# Reshaping a nanobody against an archaeal TusA family sulfurtransferase

The target is a sulfurtransferase TusA family protein from Archaea: MVQKKLDIKGVVCPFCVLNVKTALDEMNAGDELIVVSDHPPAAKDSIPAFARMNGFQCSVQSTESGLWELSIKK

The starting binder is a nanobody, numbered sequentially along its chain: QVQLQESGGGLVQAGDSLRLSCAASGRTSSILFVGWFRQAPGKEREFVAGILWEVGFPHYADFVKGRFTISRDNVKNTVYLQMNSLKPEDTAVYYCAAITNTTGTIYEEDIDYWGQGTQVTVSS

In silico complex, binder last:
Amino acid sequence: MVQKKLDIKGVVCPFCVLNVKTALDEMNAGDELIVVSDHPPAAKDSIPAFARMNGFQCSVQSTESGLWELSIKK
Amino acid sequence: QVQLQESGGGLVQAGDSLRLSCAASGRTSSILFVGWFRQAPGKEREFVAGILWEVGFPHYADFVKGRFTISRDNVKNTVYLQMNSLKPEDTAVYYCAAITNTTGTIYEEDIDYWGQGTQVTVSS
């Protein structure tokens, strides 16, 4: 199991999910992607929805005002 | 290389529907994302709707509010934008755009192919 980090601060819709997908495509089943985002619609809605569609586990935490960390387990 | 060809624009009345098409040709296997953007005179270009090419995951701008639906025909390599309940403020040139290759984080400026645009005009 490998953990990979993806920093997408400054990225807005619709490109947040595209960045997540391209990172996950390079990973193996059971690996974890840690995503940092400052875009609320991506962190709260579109990234979790994408993960759900693909059967990936996804959790979201607010780490600071305006920042979210997502954990996506492939 | 990828080529994008838009079609389906026109002049319609408020409340009408239009379907825009974006036919992709060339090295379509390299496409990661296709989106629709629009630009009205004197305004900045804005995102309308997009779809992740391989998985068909759609995304919509907030102003769409369920009026538009993006879809992909996997056989024809064509992306559609079904626009319902059109309003005069939807008047713009609509552009199809694609992202194919990237290194690092992907932003709007990494769009590497654009169609020539199709005019949509909605009269009240």

All structures and effects here are computed, by comparing predicted interfaces, and none is measured.

## The CDR2 and CDR3 loops

What happens if the binder changes from L to F at position 52 and F to I at position 57? In CDR2, L52 rests against the target's V17, L18 and K21, while F57 covers its V17, A49, F50 and M53.

The modelled interface deteriorates, and the starting design stays. The variant cannot be placed reliably, so any reason is a guess: this hydrophobic surface may need particular shapes as well as nonpolar chemistry.

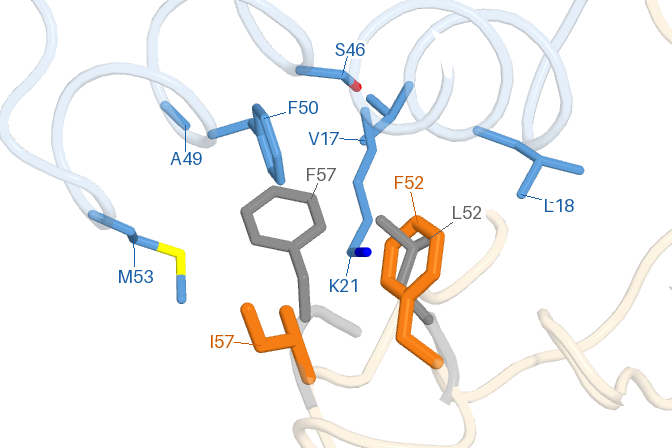
L to F at position 52 and F to I at position 57 near the target's V17, L18 and F50, with old side chains gray, new ones orange and target residues blue. Each close-up shows one of several predicted models, with close polar atoms joined by dashes; the text counts only contacts that most of the models share.

How does the binder fare with E to D at position 54, T to I at position 105 and Y to G at position 107? E54 forms a salt bridge with the target's K21, close to the like-charged D25. In CDR3, T105 grazes the target's D7, I8, V11 and N19, and Y107 leans on V11.

Predicted affinity increases, and all three changes are carried forward. D54 keeps the salt bridge and the acidic neighbor, I105 also brushes the target's L6, and G107 only skims F15. Isoleucine may suit this partly hydrophobic edge, but the credit cannot be divided.

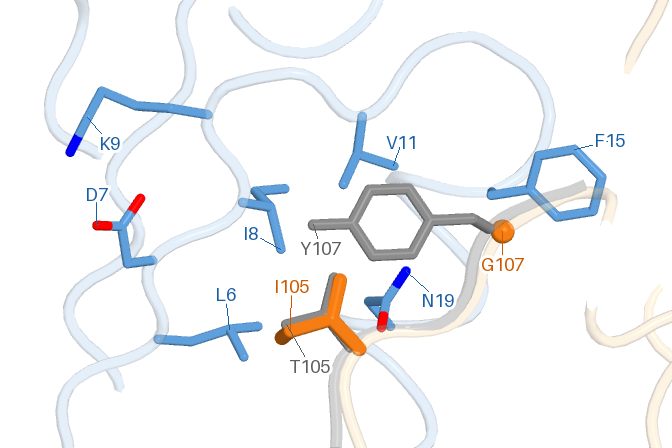
T to I at position 105 and Y to G at position 107, with the target's L6, V11 and F15.

What about I to N at position 106 with E to T at position 108? The binder's I106 lies against the target's L18, N19 and T22, with a backbone hydrogen bond to N19. E108 rests on the target's F15.

The predicted effect is negative against the best design so far. N106 meets the target's V11 instead, without the hydrogen bond, and T108 hardly reaches F15. Other CDR3 residues gain contacts, suggesting that the loop resettles after losing a hydrophobic anchor.

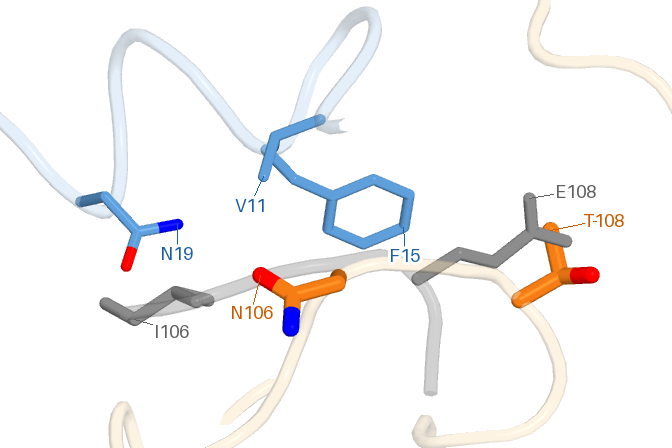
I to N at position 106 and E to T at position 108, with the old binder laid onto the new pose beside the target's V11, F15 and N19.

How does the interface respond to F to N at position 57 and I to S at position 99? The binder's F57 spans the target's V17, A49, F50 and M53, and I99 in CDR3 touches F15.

This design is predicted to weaken binding greatly, and it yields no dependable pose. Both changes put smaller, polar groups opposite hydrophobic surface, which probably makes burial less rewarding.

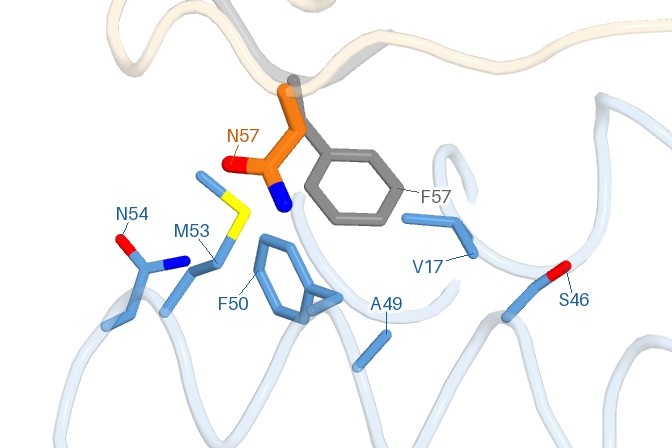
F to N at position 57, with the target's V17, A49, F50 and M53.

What follows from N to L at position 101, I to R at position 105 and E to A at position 108? In the binder, N101 has no consistent partner, I105 lightly meets the target's L6, D7, I8, V11 and N19, and E108 contacts F15.

Predicted affinity decreases. L101 finds no partner either, A108 still touches the target's F15, and R105 lies against V11 while hydrogen bonding to the backbone of K9. That bond may not repay the cost of partly burying a charge, though the other changes could be responsible.

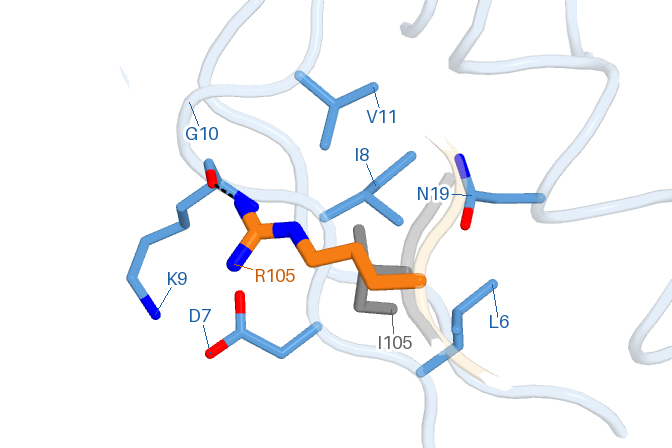
I to R at position 105, with the target's K9 and V11.

What is the effect of F to M at position 57 and I to V at position 106? The binder's F57 bridges the target's V17 and the helix carrying A49, F50 and M53, while I106 covers L18, N19 and T22.

The modelled interface deteriorates. M57 gains the target's S46 but leaves V17, and V106 keeps the backbone hydrogen bond but loses T22. A flexible chain and a shorter branch probably fill these sites less completely.

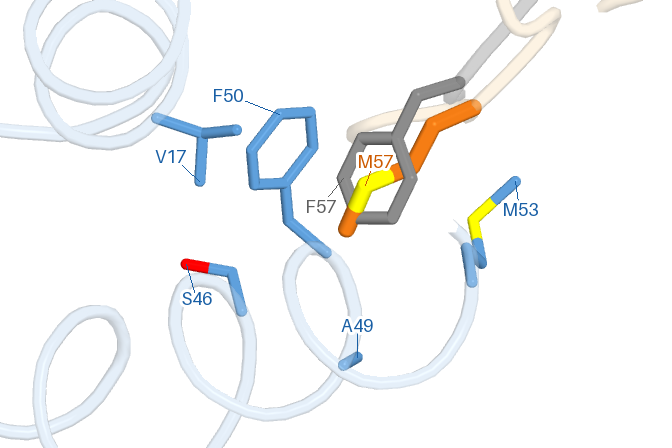
F to M at position 57, with the target's V17, S46 and F50.

## Around the target's P14, F15 and L18

What comes of F to D at position 33 and L to D at position 52? F33, in the binder's CDR1, sits against the target's P14 and L18, and L52 against its L18, K21 and F50.

The predicted effect is strongly negative, with no trustworthy placement of the binder. Although the target's K21 is nearby, two carboxylates would likely have to shed water against a mostly nonpolar surface.

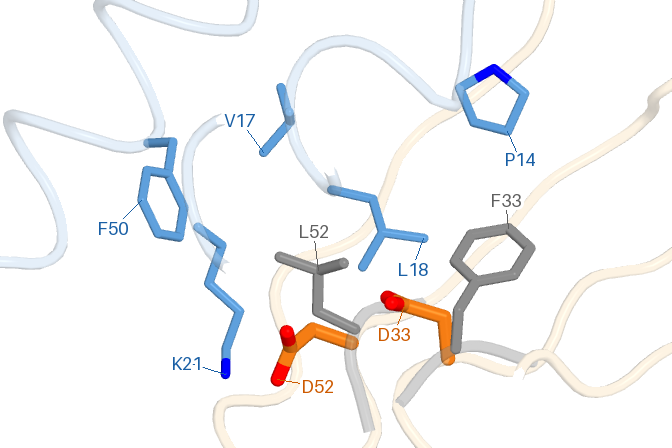
L to D at position 52 and F to D at position 33, laid onto the earlier design's pose beside the target's P14, L18 and K21.

And T to E at position 103 with I to F at position 111? Both lie in CDR3, where T103 has no regular target contact and I111 only just reaches the target's F15.

The modelled interface improves, making this the best design so far. E103 stays clear of the target, while F111 settles against its F15. Aromatic packing is the likelier explanation, though an indirect contribution from E103 is possible.

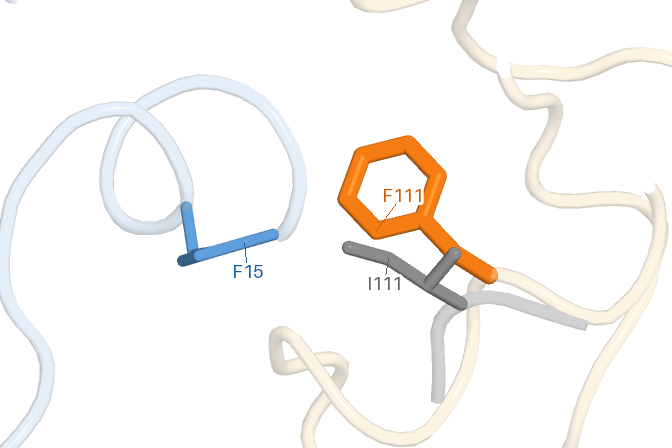
I to F at position 111, with the target's F15.

How do F to I at position 33, D to N at position 54 and G to K at position 107 play out? The binder's F33 touches the target's P14 and L18, D54 pairs with K21, and G107 skims F15.

Together they are predicted to weaken binding. I33 keeps the same partners and K107 remains peripheral, but the binder's N54 has no lasting contact. The lost salt bridge is a plausible cause, as is the smaller side chain at position 33.

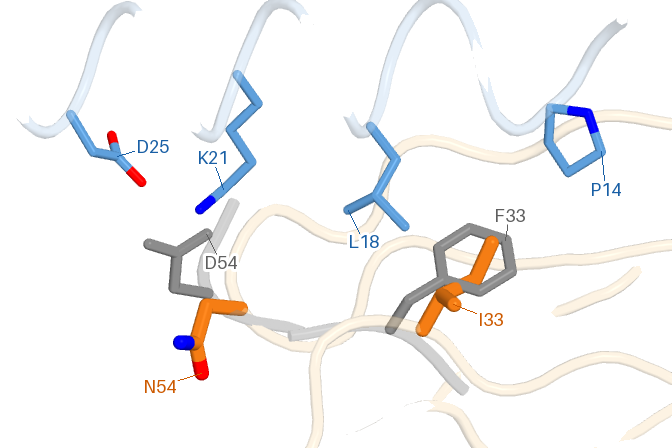
F to I at position 33 and D to N at position 54, with the target's P14, L18, K21 and D25.

What if F to I at position 33 comes with I to M at position 99 and G to V at position 107? F33 lies on the target's P14 and L18, while I99 and G107 both border its F15.

Predicted affinity decreases sharply. M99 and V107 stay by the target's F15, but I33 loses P14 and the binder's L52 leaves L18. The hydrophobic center seems to loosen. Since I33 kept P14 in the previous design, its companions probably matter too.

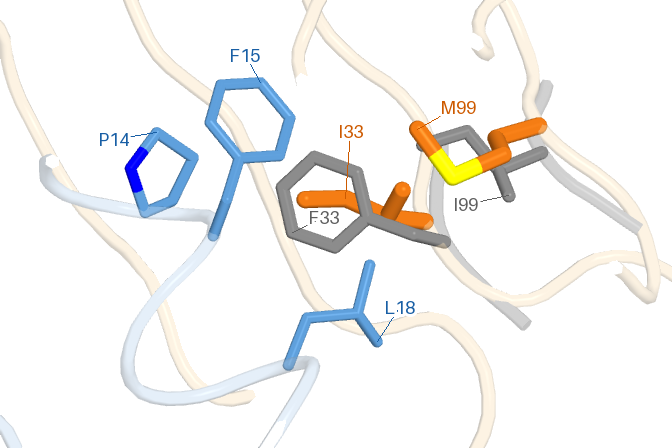
F to I at position 33 and I to M at position 99, with the target's P14, F15 and L18.

## The rim of CDR2

What do V to T at position 55 and D to S at position 110 do? The binder's V55 grazes the target's F50, M53 and N54, and D110 in CDR3 has no steady partner.

The modelled interface is about as good as before, and neither change is kept. T55 still brushes the target's M53 and N54, and S110 stays unengaged. These marginal sites may tolerate small polar groups.

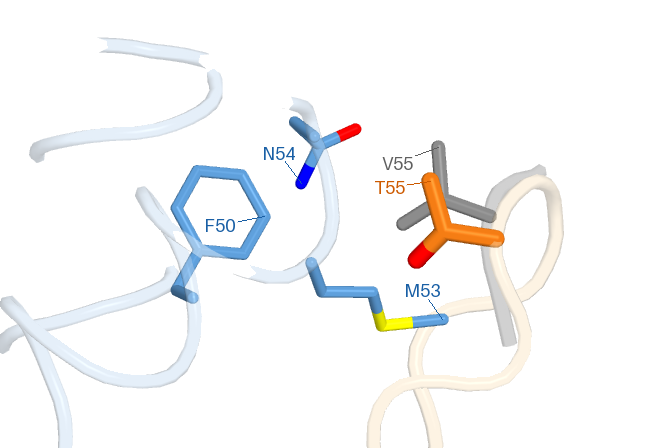
V to T at position 55, with the target's F50, M53 and N54.

What happens with D to N at position 54 and G to S at position 107? The binder's D54 makes its salt bridge to the target's K21 near D25, and G107 lightly touches F15.

The predicted effect is negative. S107 is as peripheral as the glycine, while the binder's N54 again disengages. Attraction to the target's K21 seems to outweigh repulsion from D25, although both designs with this asparagine also give up the flexible glycine.

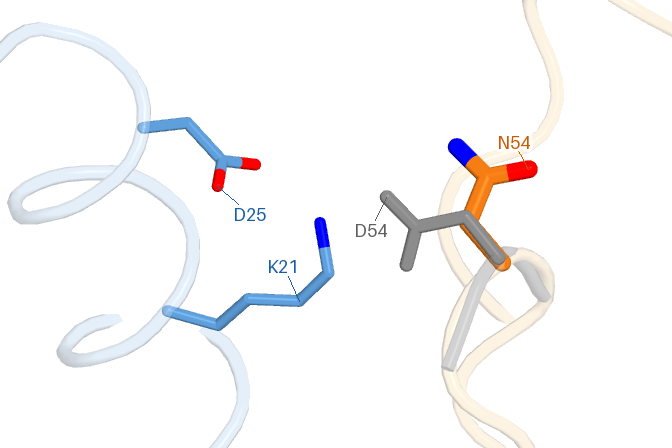
D to N at position 54, with the target's K21 and D25.

How about G to L at position 56 with D to S at position 110? Neither binder residue makes a consistent target contact.

The pair is predicted to strengthen binding, and both changes join the best design so far. L56 just reaches the target's M53, and S110 remains free. Elsewhere, the binder's L32, V55 and T102 gain contact with the target's L18, K21 and T22, respectively, while I99 leaves F15. The earlier neutral result with S110 hints that the leucine matters more, perhaps by adjusting how the loops sit.

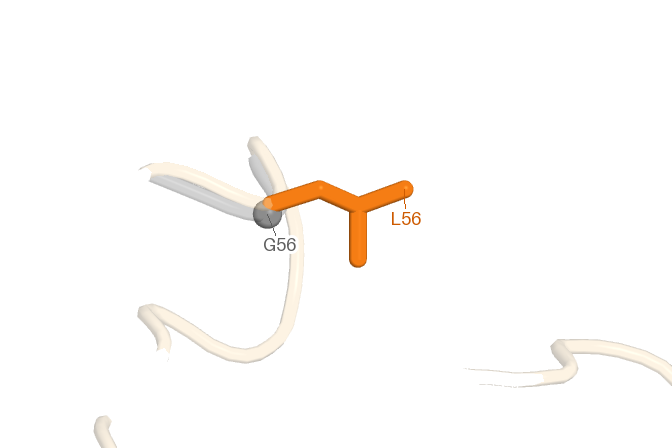
G to L at position 56, with no target residue close enough to be drawn.

## Along the target's helices and their edge

What is the result of F to W at position 33, I to L at position 106 and E to F at position 108? The binder's F33 contacts the target's P14 and L18, I106 covers L18, N19 and T22, and E108 touches F15.

The modelled interface deteriorates badly. W33 and F108 keep their partners, while L106 retains the backbone hydrogen bond but loses the target's T22. The binder's L32 also leaves L18. These modest shifts hardly explain so large a drop, though crowding by the bigger rings is possible.

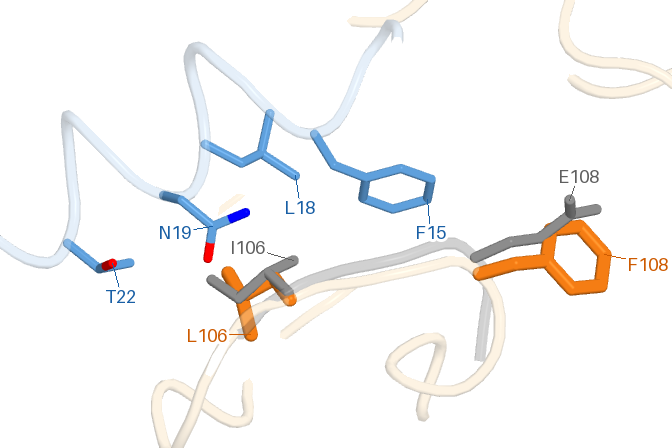
I to L at position 106 and E to F at position 108, with the target's F15, L18, N19 and T22.

And if F to W at position 33 accompanies H to F at position 59 and I to K at position 105? The binder's F33 meets the target's P14 and L18, H59 in CDR2 meets P14, and I105 brushes the edge around I8 and V11.

Predicted affinity decreases steeply. W33 keeps its partners, F59 adds the target's V17, and K105 lies on V11 and hydrogen bonds to the K9 backbone. However, the binder's L32 loses T22 and V55 loses K21. Both designs with W33 disturb L32, so tryptophan may be too bulky here, and lysine may share arginine's burial cost.

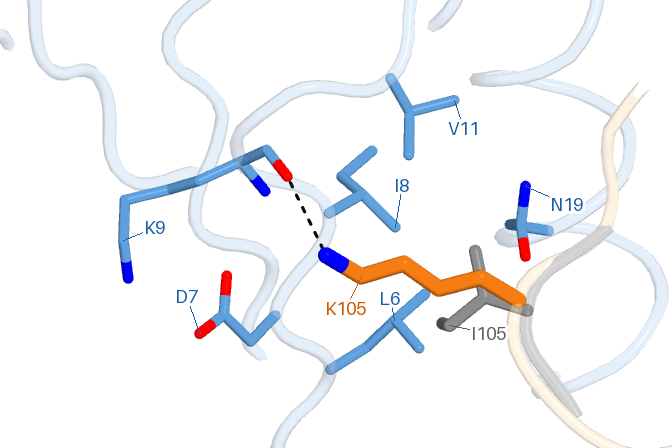
I to K at position 105, with the target's K9 and V11.

What happens on restoring two starting residues, I to T at position 105 and F to I at position 111? The binder's I105 skims the target's L6, D7, I8, V11 and N19, and F111 rests on F15.

The predicted effect is negative. T105 no longer reaches the target's L6 or I8, and I111 leaves F15, although the binder's I99 regains it. This suggests that at least one of the two larger hydrophobic side chains contributes.

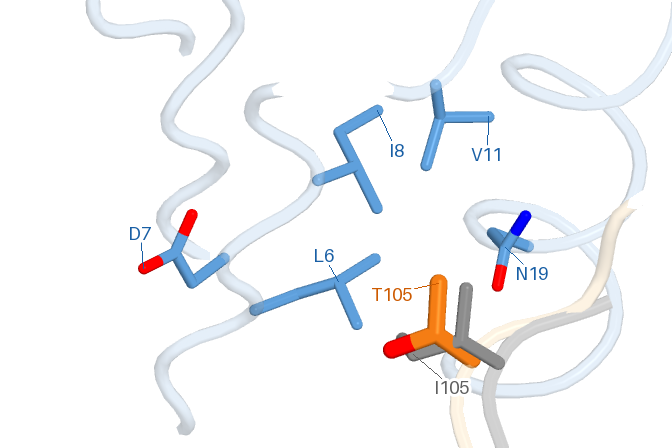
I to T at position 105, with the target's L6, I8 and V11.

How does the binder do with F to L at position 33 and F to Y at position 57? F33 covers the target's P14 and L18, and F57 its V17, A49, F50 and M53.

This design is predicted to weaken binding considerably. L33 keeps its partners. Y57 hydrogen bonds to the backbone of the target's S46 and keeps V17 and M53, but loses A49 and F50. Satisfying the hydroxyl may draw the ring away from its hydrophobic seat.

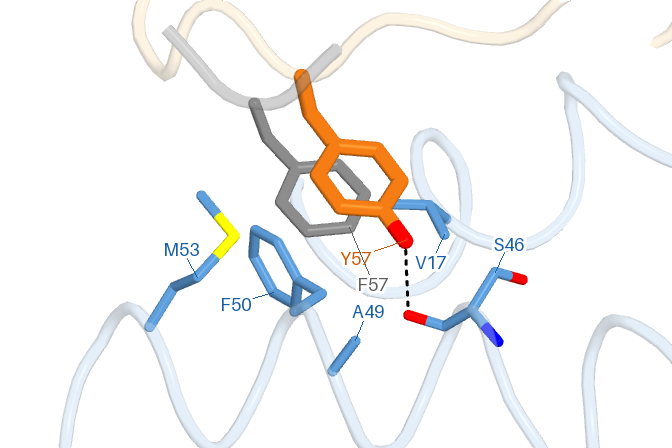
F to Y at position 57, with the target's S46, A49 and F50.

What about L to H at position 32 with F to L at position 57? In CDR1, L32 lies against the target's L18 and T22, while F57 spans its V17, A49, F50 and M53.

The predicted effect is large and negative. H32 only grazes the target's L18, L57 retains just M53, and the binder's L52 loses L18 and F50. A more polar residue at one site and a smaller one at the other apparently undo the packing between them.

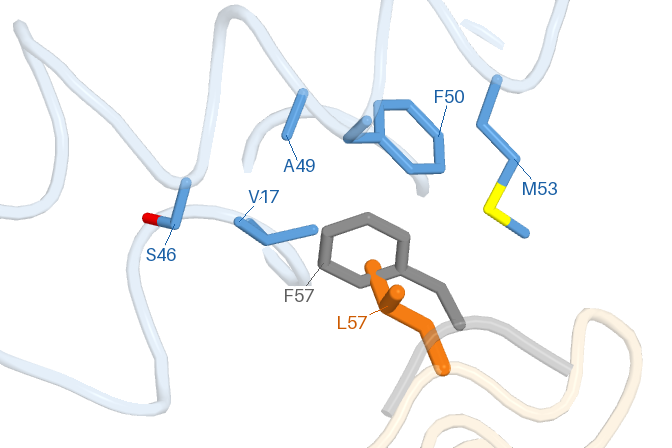
F to L at position 57, with the target's V17, A49, F50 and M53.

What follows from D to S at position 54, F to H at position 57 and I to F at position 106? The binder's D54 pairs with the target's K21, F57 occupies the patch around F50, and I106 sits against L18, N19 and T22.

Predicted affinity decreases greatly, and the complex has no reliable arrangement. Losing the charge, making one ring more polar and adding bulk in CDR3 could each contribute.

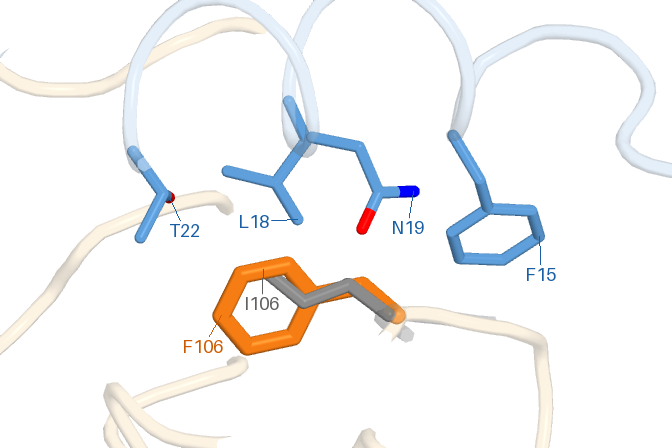
I to F at position 106, with the target's L18, N19 and T22.

## What the target asks of a binder

The best design overall has this sequence: QVQLQESGGGLVQAGDSLRLSCAASGRTSSILFVGWFRQAPGKEREFVAGILWDVLFPHYADFVKGRFTISRDNVKNTVYLQMNSLKPEDTAVYYCAAITNTEGIIGEESFDYWGQGTQVTVSS

It carries E to D at position 54, G to L at position 56, T to E at position 103, T to I at position 105, Y to G at position 107, D to S at position 110 and I to F at position 111. Its predicted affinity is far above that of the start, with moderate confidence in the modelled interface.

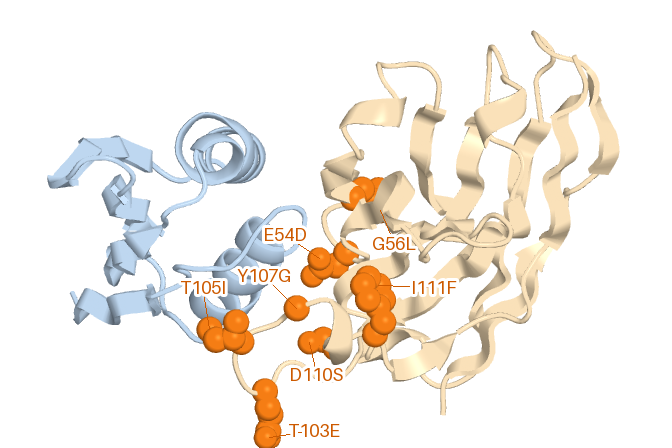
The whole final complex, with the target pale blue, the binder pale orange and side chains that differ from the start as orange spheres.

Changes always came in groups, so preferences at single positions are inferences. The predictions favor a closely fitted hydrophobic center: the binder's F33 on the target's P14 and L18, L52 against L18, K21 and F50, and F57 across V17, A49, F50 and M53. The binder's framework F47 and its H59 also border the target's P14, and L32 covers L18 and T22.

In CDR3, they favor I106, with its backbone hydrogen bond to the target's N19, along with a hydrophobic side chain at position 105 and an aromatic ring at position 111 facing the target's F15. In CDR2, they favor an acid at position 54 for the target's K21 and leucine at position 56 near its M53.

The predictions argue against polar or charged groups in the center, long positive side chains at position 105, and trading hydrophobic packing for a hydrogen bond. Every design that replaces the binder's F33, F57 or I106 has lower predicted affinity, even with similar side chains, so the gains lie in keeping these and refining the rim.